# Side-chain replacements in an antibody against a cytochrome c oxidase subunit

The site on this fungal cytochrome c oxidase subunit posed a problem of mixed chemistry. Its helices and loops placed aromatic and aliphatic side chains among many charged ones, so an antibody had to cover nonpolar surface without leaving nearby polar groups stranded.

Target sequence: MSDIKIETAPFDARFPHTNQTKHCWQNYVDYNKCITKNGEDFPACQQFFKAYRSLCPAEWTTKWDDAKDNGVLPFNLKP

Starting antibody Fv: VH: QVQLVQSGAEVKKPGASVKVSCKASGYDFEAFYYHWVRQAPGQGLEWMGYIYPYYNSTEYNQKFKDRVTMTRDTSTSTVYMELSSLRSEDTAVYYCARAHDGSDGMKYWGQGTLVTVSS VL: DVVMTQSPLSLPVTLGQPASISCRSSQSLVRENGDTALHWFQQRPGQSPRRLIYKASERASGVPDRFSGSGSGTDFTLKISRVEAEDVGVYYCSQSFQKRPTFGGGTKVEIK

A model of the two together, with the target as the first chain:
């Protein structure tokens, strides 16, 4: 727990501010790119889901998933 | 590889409750939406709601909102649908179905669970 | 809710002949990213539904190429180029544009 941050503003994935925030976002992106390329049942993509589930606040991934479903996600998930 | 295996048929009296289980095989149980869809004899498909195990979040069809509860047990990779205050019109086959998100629809379906409500 | 309307309700077809099923939605199903949230399911007698077509035109894995989907916005069609005996069953369109998916009333395909 060496990098505890009290955040007062929403996370913006275009501008990650910490290594842990970057790792969260990168695993979310890597999971989605992996399943797009290989299919949702491809076992090797699992590592990225487990990682972002562990690293990311649910508030962030909920917003990203909603944006993805609406086609307005501000970053590319195509491999 | 991916299978959704549901609990067996049930016979209930009006006013009782039923809890149907749906066990998912494979990996990433939490990463998928599990929908419940029912079909009365000779009728079409009726969406009841979903549960998303990762967030433990649910969305219910307003028709069932006061009588339905969807839960999950991540340790057994199982989702449940409980319908209370049963009526004869609740006689139907109840399906669970898995979707990754809204873009690709419900890819995998369970075998169905017949629930019969009769006096 | 998005209302899904299928026609016809019953479709008797001669073996080897084409079949066409129409589905209309009460609003556009096209997302901002261009994907169309319209799917077709087949339910053979006594079986669970099976996904045939997703995103209006994408054939699901293991589905024969005699099945095709087309359409735009609010009007969609499922075609079977040559009906086989195994194609008997009820076909449903479904939307997933909203969090609450809805289904068409179904089209029963049978061999006459």
């Amino acid at each position: 727990m060496s990098d505890i941050k009290i955040e007062t503003a929403p996370f913006d994935a275009r501008f990650p501010h910490t290594n842990q925030t970057k790792h969260c976002w990168q695993n979310y992106v890597d999971y989605n790119k992996c399943i797009t390329k290989n299919g949702e049942d491809f076992p090797a993509c699992q590592q990225f889901f487990k990682a972002y589930r562990s690293l990311c606040p649910a508030e962030w991934t909920t917003k990203w998933d909603d944006a993805k479903d609406n086609g307005v996600l501000p970053f590319n998930l195509k491999p | 590889q991916v299978q959704l295996v549901q609990s067996g048929a049930e016979v209930k009296k009006p006013g009782a409750s039923v809890k149907v289980s749906c066990k998912a095989s494979g990996y990433d149980f939490e990463a998928f939406y599990y929908h419940w869809v029912r079909q009365a004899p000779g009728q079409g498909l009726e969406w009841m709601g979903y549960i998303y195990p990762y967030y433990n979040s649910t969305e219910y069809n307003q028709k069932f909102k006061d009588r339905v509860t969807m839960t999950r047990d991540t340790s057994t990779s199982t989702v449940y649908m409980e319908l209370s205050s049963l009526r004869s019109e609740d006689t139907a086959v109840y399906y669970c179905a898995r979707a990754h998100d809204g873009s690709d629809g419900m890819k995998y379906w369970g075998q169905g669970t017949l629930v019969t409500v009769s006096s | 809710d998005v209302v899904m309307t299928q026609s016809p309700l019953s479709l008797p077809v001669t073996l080897g002949q084409p079949a066409s099923i129409s589905c209309r939605s009460s609003q556009s199903l096209v997302r901002e990213n261009g994907d169309t949230a319209l799917h077709w399911f087949q339910q053979r007698p006594g079986q669970s539904p099976r996904r045939l077509i997703y995103k209006a035109s994408e054939r699901a894995s293991g589905v024969p190429d005699r099945f095709s989907g087309s359409g735009s916005g609010t009007d969609f069609t499922l075609k079977i180029s040559r009906v086989e005996a195994e194609d008997v069953g009820v076909y449903y369109c479904s939307q997933s544009f909203q969090k609450r998916p809805t289904f068409g009333g179904g089209t029963k395909v049978e061999i006459k």

All structures and binding changes came from a computer model's assessment of each variant, and none was measured. Antibody residues are labelled HC (heavy chain) or LC (light chain) and numbered sequentially along each chain. Each round modified the template, the best design up to that point.

## Round 1: HC Tyr52 to Ile

Replacing HC Tyr52 with Ile gave a poorer predicted binder. This CDR-H2 tyrosine had only grazed target Asp65, yet the variant could not be placed reliably on the target. So faint a contact did not explain the loss, and tyrosine was retained.

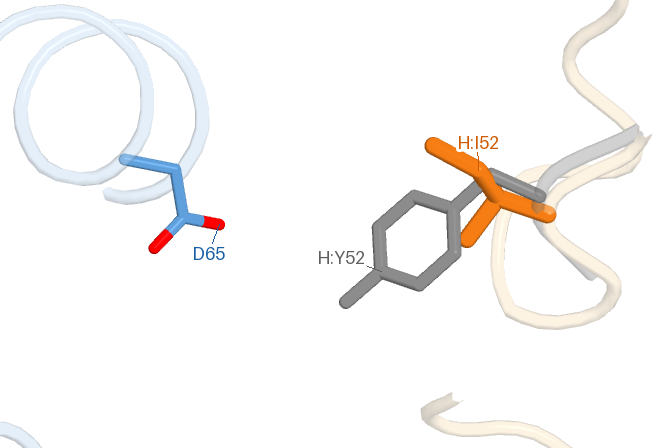
HC Tyr52 to Ile near target Asp65, with the variant overlaid on the earlier pose, the old side chain gray, the new one orange and target residues blue. In every panel, a dashed line is a polar contact in that particular model; the discussion ignores those that don't recur across predictions.

## Round 2: HC Tyr54 to Ile

With Ile in place of HC Tyr54, predicted affinity increased. In CDR-H2, the tyrosine had rested against target Phe49, Tyr52 and Arg53, and isoleucine kept Phe49 and Arg53. Its compact hydrocarbon side chain may have fitted better against the phenyl ring and the arginine's aliphatic stem.

Elsewhere, HC Tyr33 gained a hydrogen bond to target Asp69, while HC Arg98 lost its salt bridge to target Asp41. This variant became the template.

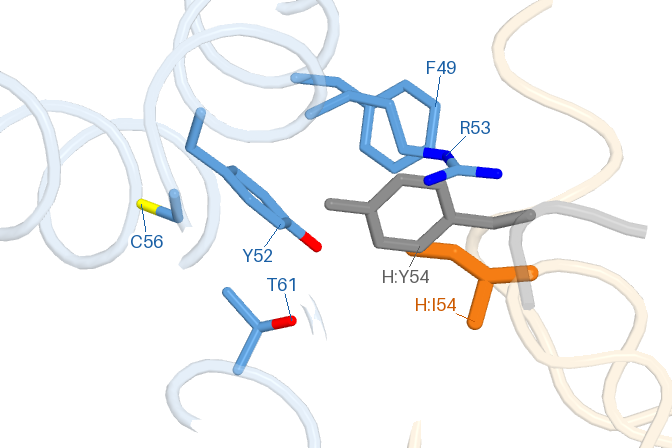
HC Tyr54 to Ile beside target Phe49, Tyr52 and Arg53.

## Round 3: HC His100 to Phe

The HC His100 to Phe variant outperformed the template in silico. Histidine, in CDR-H3, had hydrogen-bonded to target Asn32 and Lys68 and touched Ile35. Phenylalanine gave up those bonds and lay against target Tyr31, Asn32 and Ile35, suggesting that nonpolar coverage was worth more here. An unfavorable approach of HC Asp101 to target Asp69 also disappeared. HC Phe100 was carried forward alongside HC Ile54.

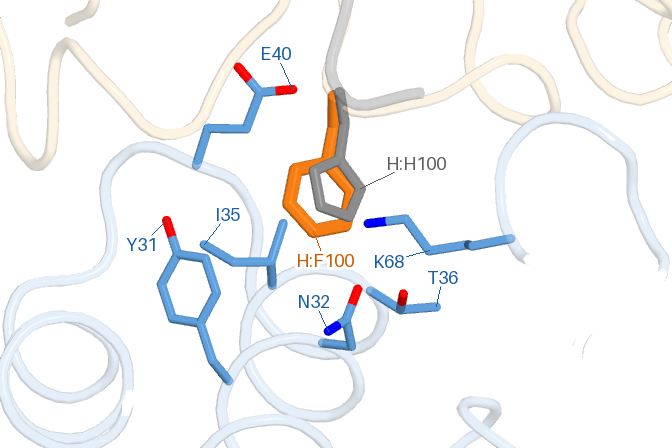
HC His100 to Phe among target Tyr31, Asn32, Ile35 and Lys68.

## Round 4: HC Ile54 to Ser

Predicted affinity decreased sharply when HC Ile54 was replaced with Ser, and isoleucine stayed. No dependable pose emerged. Serine is small and polar, and probably could not cover target Phe49 and Arg53 as both isoleucine and tyrosine had.

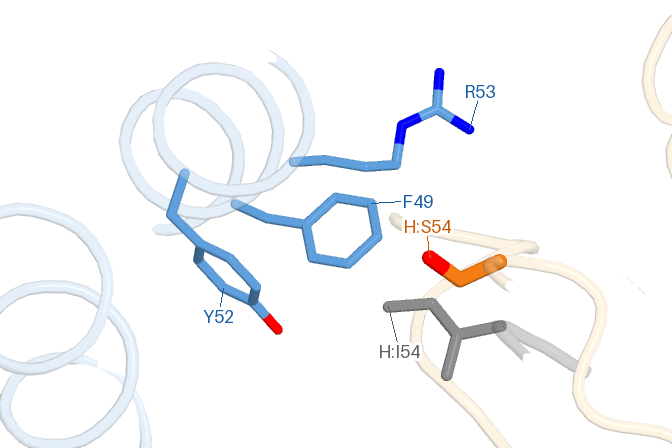
HC Ile54 to Ser beside target Phe49, Tyr52 and Arg53.

## Round 5: HC Tyr33 to Trp

HC Tyr33 to Trp underperformed in silico and was dropped. In the template, this CDR-H1 tyrosine had only brushed target Asp65 and Asp69. Tryptophan pressed against Asp69, but HC Phe100 lost contact with target Tyr31. The larger ring may have disturbed useful packing while offering little to a carboxylate.

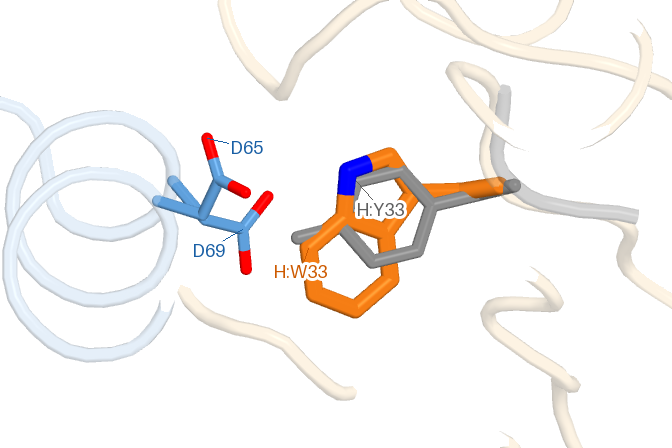
HC Tyr33 to Trp near target Asp65 and Asp69.

## Round 6: HC Tyr52 to Thr

Replacing HC Tyr52 with Thr left predicted affinity essentially unchanged, so the template stood. By now the tyrosine lay against target Asp65 and hydrogen-bonded to it, whereas threonine made no persistent contact. New contacts from HC Glu30 to target Phe49 and HC Asp101 to target Lys68 may have compensated. Why threonine was tolerated when isoleucine had not been remained unclear, especially as the templates differed.

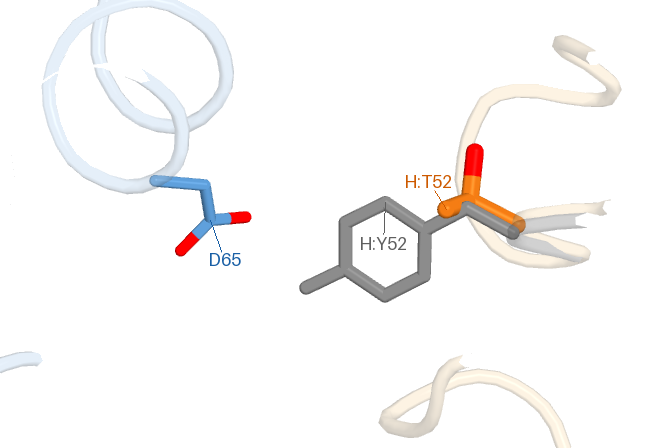
HC Tyr52 to Thr near target Asp65.

## Round 7: HC Tyr108 to Leu

The HC Tyr108 to Leu variant was predicted to bind much more weakly and was discarded. The CDR-H3 tyrosine had leaned on target Glu40, while leucine found no lasting partner. HC Tyr27 also lost its hold on target Asp41 and Pro43, so the ring may have helped seat this edge of the interface. New salt bridges from HC Arg98 and HC Lys107 to target Asp41 did not make up the difference.

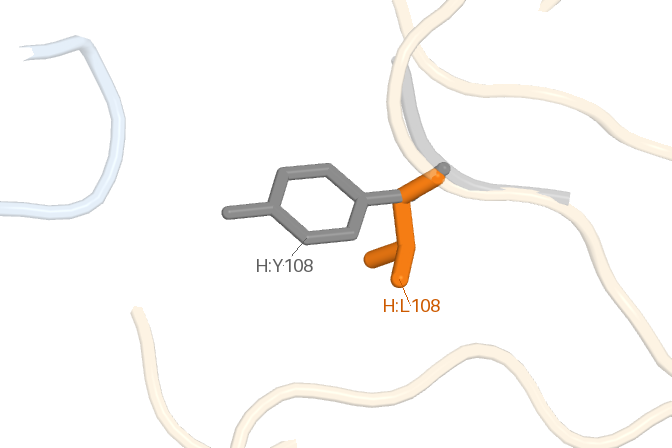
HC Tyr108 to Leu, with the earlier binder overlaid on the new pose and no target residue near enough to show.

## Round 8: HC Tyr27 to Lys

Changing HC Tyr27 to Lys decreased predicted affinity, leaving the template in place. From CDR-H1, tyrosine had spanned target Asp41, Pro43 and Gln46. Lysine might have seemed a natural partner for the aspartate, but it held no stable contact and the antibody docked differently. A flexible, charged chain was apparently no substitute for a broad ring.

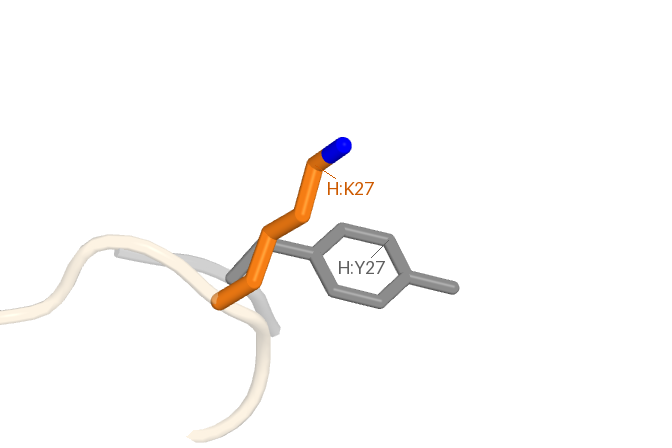
HC Tyr27 to Lys, with the earlier binder overlaid on the new pose and no target residue within drawing range.

## Round 9: HC Tyr27 to His

With HC Tyr27 replaced by His, the antibody was a poorer predicted binder. Histidine touched and hydrogen-bonded to target Gln46 but no longer reached Asp41 or Pro43. Together with the lysine result, this suggested that the reach of the tyrosine ring mattered, and tyrosine was kept.

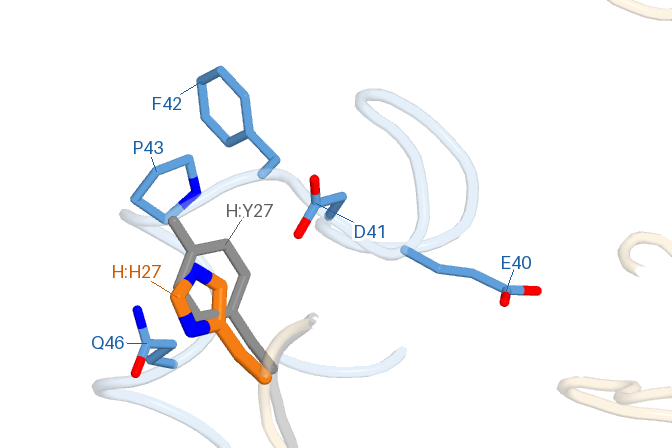
HC Tyr27 to His near target Asp41, Pro43 and Gln46.

## Round 10: HC Ile54 to Tyr and HC Gly102 to Leu

Combining HC Ile54 to Tyr with HC Gly102 to Leu weakened predicted binding, and neither was adopted. Tyrosine kept the contacts with target Phe49 and Arg53 and added a hydrogen bond to the Arg53 backbone. In CDR-H3, where glycine had scarcely met target Asp69, leucine nestled against it and formed a hydrogen bond through its own backbone.

However, HC Tyr52 lost its hydrogen bond to target Asp65, and HC Asp101 came close to the like charge of target Asp69. Round 2 made the tyrosine a plausible culprit, but this pair could not separate the effects.

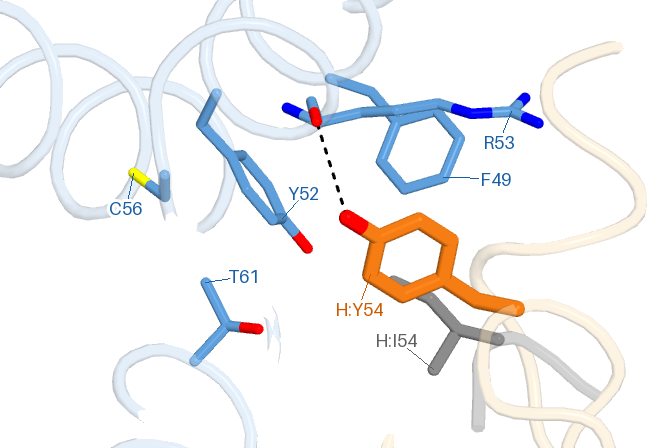
HC Ile54 to Tyr beside target Phe49, Tyr52 and Arg53.

## Round 11: HC Phe100 to Asp

HC Phe100 to Asp underperformed by a wide margin in silico, and phenylalanine remained. The model found no convincing arrangement of the complex. Aspartate removed the ring that had covered target Tyr31, Asn32 and Ile35, and burying its charge there, not far from target Glu40, would probably have been costly.

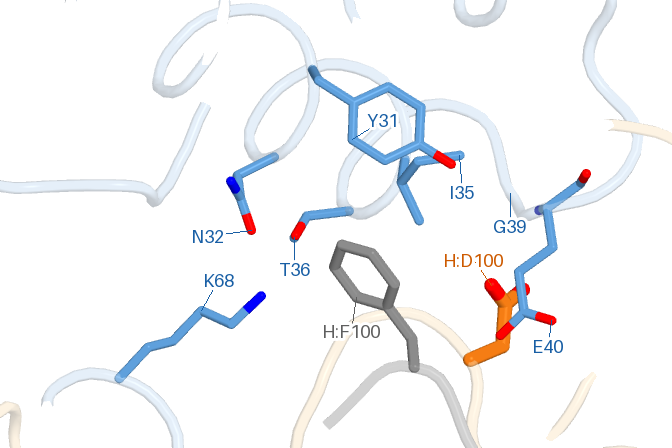
HC Phe100 to Asp, overlaid on the earlier pose, among target Tyr31, Asn32, Ile35 and Glu40.

## Round 12: HC Tyr55 to Leu

Replacing HC Tyr55 with Leu produced a far poorer predicted binder, which was set aside. This CDR-H2 tyrosine had hydrogen-bonded to the backbone of target Thr61 and Thr62 and to the side chains of Thr61 and Asp65, while lying against Thr62 and Asp65. Leucine offered neither a ring nor a hydroxyl, which may explain why no trustworthy pose was found.

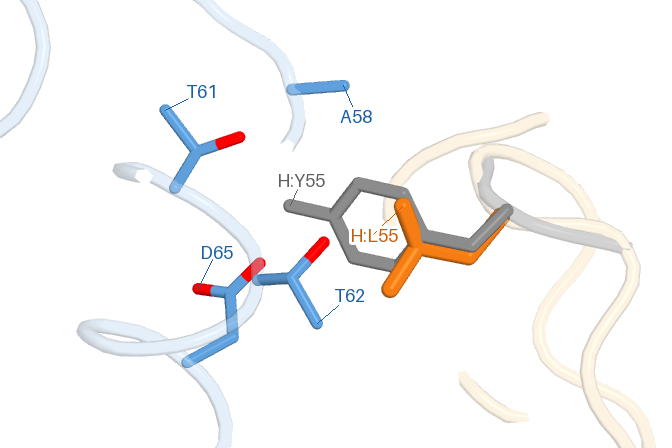
HC Tyr55 to Leu, overlaid on the earlier pose, near target Thr61, Thr62 and Asp65.

## Round 13: LC Glu32 to Arg

The LC Glu32 to Arg variant performed about as well as the template in silico and was not taken up. The CDR-L1 glutamate had touched target Gly71 and Val72, with a hydrogen bond between its backbone and that of Gly71. Arginine made no consistent contact, and LC Arg31 lost its packing against target Asp69. These peripheral contacts appeared to contribute little.

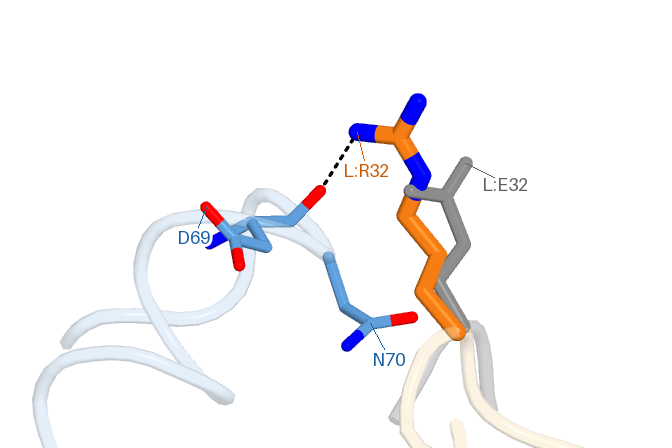
LC Glu32 to Arg near target Asp69 and Asn70, with the earlier binder overlaid on the new pose.

## Round 14: HC Asp28 to Leu

Predicted affinity decreased with HC Asp28 to Leu, so aspartate was kept. In CDR-H1, it had hydrogen-bonded to target Tyr31 and touched Tyr31, Gln46 and Phe49. Leucine retained only Gln46 and Phe49, and HC Ala31 also parted from target Tyr31. Despite the aromatic surroundings, this position seemed to need a hydrogen-bond acceptor for the target's phenol.

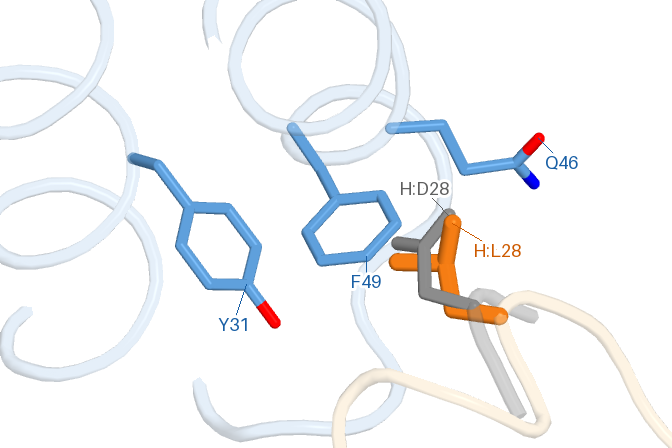
HC Asp28 to Leu among target Tyr31, Gln46 and Phe49.

## Round 15: HC Tyr55 to Phe

With HC Tyr55 changed to Phe, the antibody was predicted to bind far more weakly, and the template was unchanged. The pose shifted, taking the ring from target Thr61, Thr62 and Asp65 to Trp25, Trp64, Pro74 and Phe75. Only a hydroxyl had been removed, so this result, like that for leucine, pointed to the tyrosine's hydrogen bonds as an anchor.

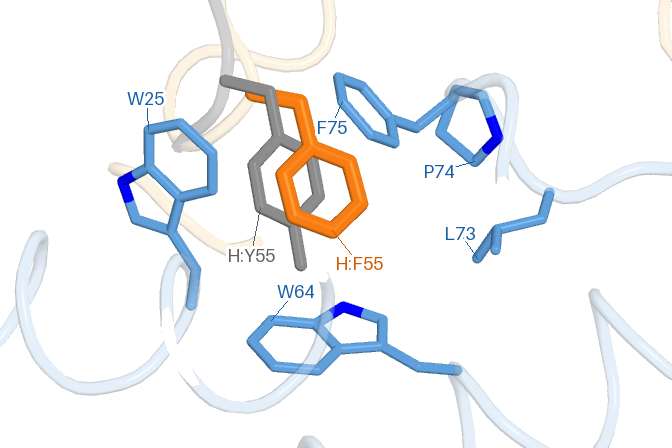
HC Tyr55 to Phe near target Trp25, Trp64, Pro74 and Phe75, with the earlier binder overlaid on the new pose.

## Round 16: HC Ile54 to Tyr and LC Ala37 to Pro

Together, HC Ile54 to Tyr and LC Ala37 to Pro caused a large decrease in predicted affinity, and both were dropped. Tyrosine touched target Arg53 but lost Phe49. Neither alanine nor proline at the LC position engaged the target, although LC Arg31 lost its hydrogen bond to the target Lys68 backbone. Proline may have distorted CDR-L1, but its share of the loss was not isolated.

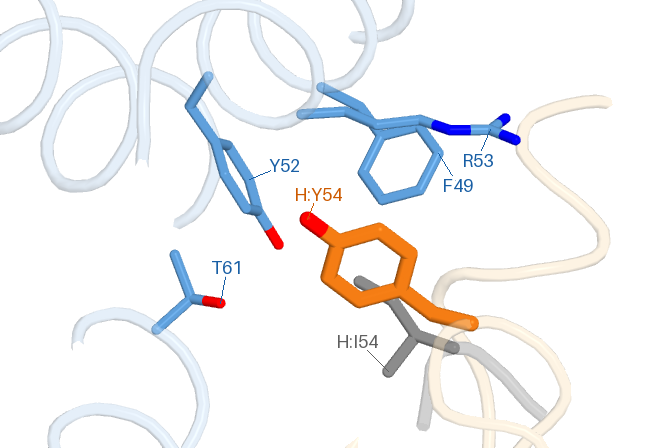
HC Ile54 to Tyr near target Phe49, Tyr52 and Arg53.

## Round 17: HC Asp101 to Glu and HC Gly102 to Leu

The variant carrying HC Asp101 to Glu and HC Gly102 to Leu was predicted to bind more tightly and became the template. Aspartate had only skimmed target Lys68 and Asp69, whereas the longer glutamate settled against the oppositely charged Lys68. Leucine again supplied the packing and backbone hydrogen bond to target Asp69 that glycine had lacked.

HC Asp104 also moved clear of the like-charged target Glu40. Neither replacement was tested alone, so the gain belonged to the pair.

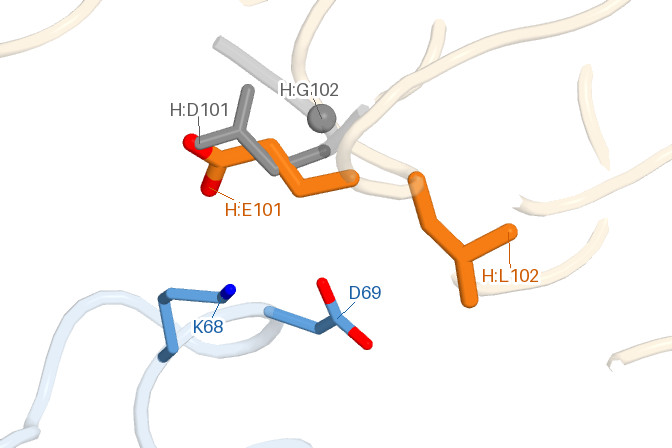
HC Asp101 to Glu and HC Gly102 to Leu beside target Lys68 and Asp69.

## The resulting design

The best design carried HC Tyr54 to Ile, HC His100 to Phe, HC Asp101 to Glu and HC Gly102 to Leu. It far outperformed the starting antibody in silico, and its interface was modelled with confidence.

Final sequence: VH: QVQLVQSGAEVKKPGASVKVSCKASGYDFEAFYYHWVRQAPGQGLEWMGYIYPIYNSTEYNQKFKDRVTMTRDTSTSTVYMELSSLRSEDTAVYYCARAFELSDGMKYWGQGTLVTVSS VL: DVVMTQSPLSLPVTLGQPASISCRSSQSLVRENGDTALHWFQQRPGQSPRRLIYKASERASGVPDRFSGSGSGTDFTLKISRVEAEDVGVYYCSQSFQKRPTFGGGTKVEIK

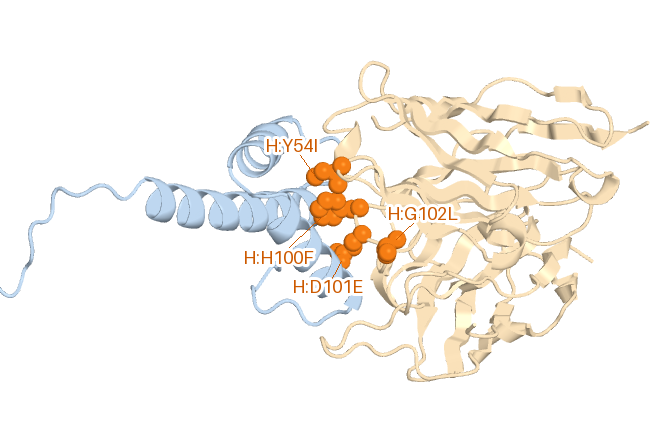
The whole final complex, with the target pale blue, the antibody pale orange and side chains that differ from the start as orange spheres.

## What this target wants from a binder

The predictions favored nonpolar side chains at two patches: a compact, branched HC Ile54 against target Phe49 and Arg53, and an aromatic HC Phe100 against target Tyr31, Asn32 and Ile35. Other positions called for polar partners, above all the hydroxyl of HC Tyr55 at target Thr61, Thr62 and Asp65, and also the carboxylate of HC Asp28 at target Tyr31.

Tyrosine rings were preferred at HC positions 27 and 108, along the target's Glu40 to Gln46 stretch. HC Glu101 and HC Leu102 were favored as a pair at target Lys68 and Asp69.

The predictions argued against serine or aspartate at the respective nonpolar patches, against stripping the polar groups from HC Tyr55 or HC Asp28, and against enlarging HC Tyr33 to tryptophan. They also discouraged trading well-placed rings for charge pairing, since new salt bridges did not rescue variants that had lost packing.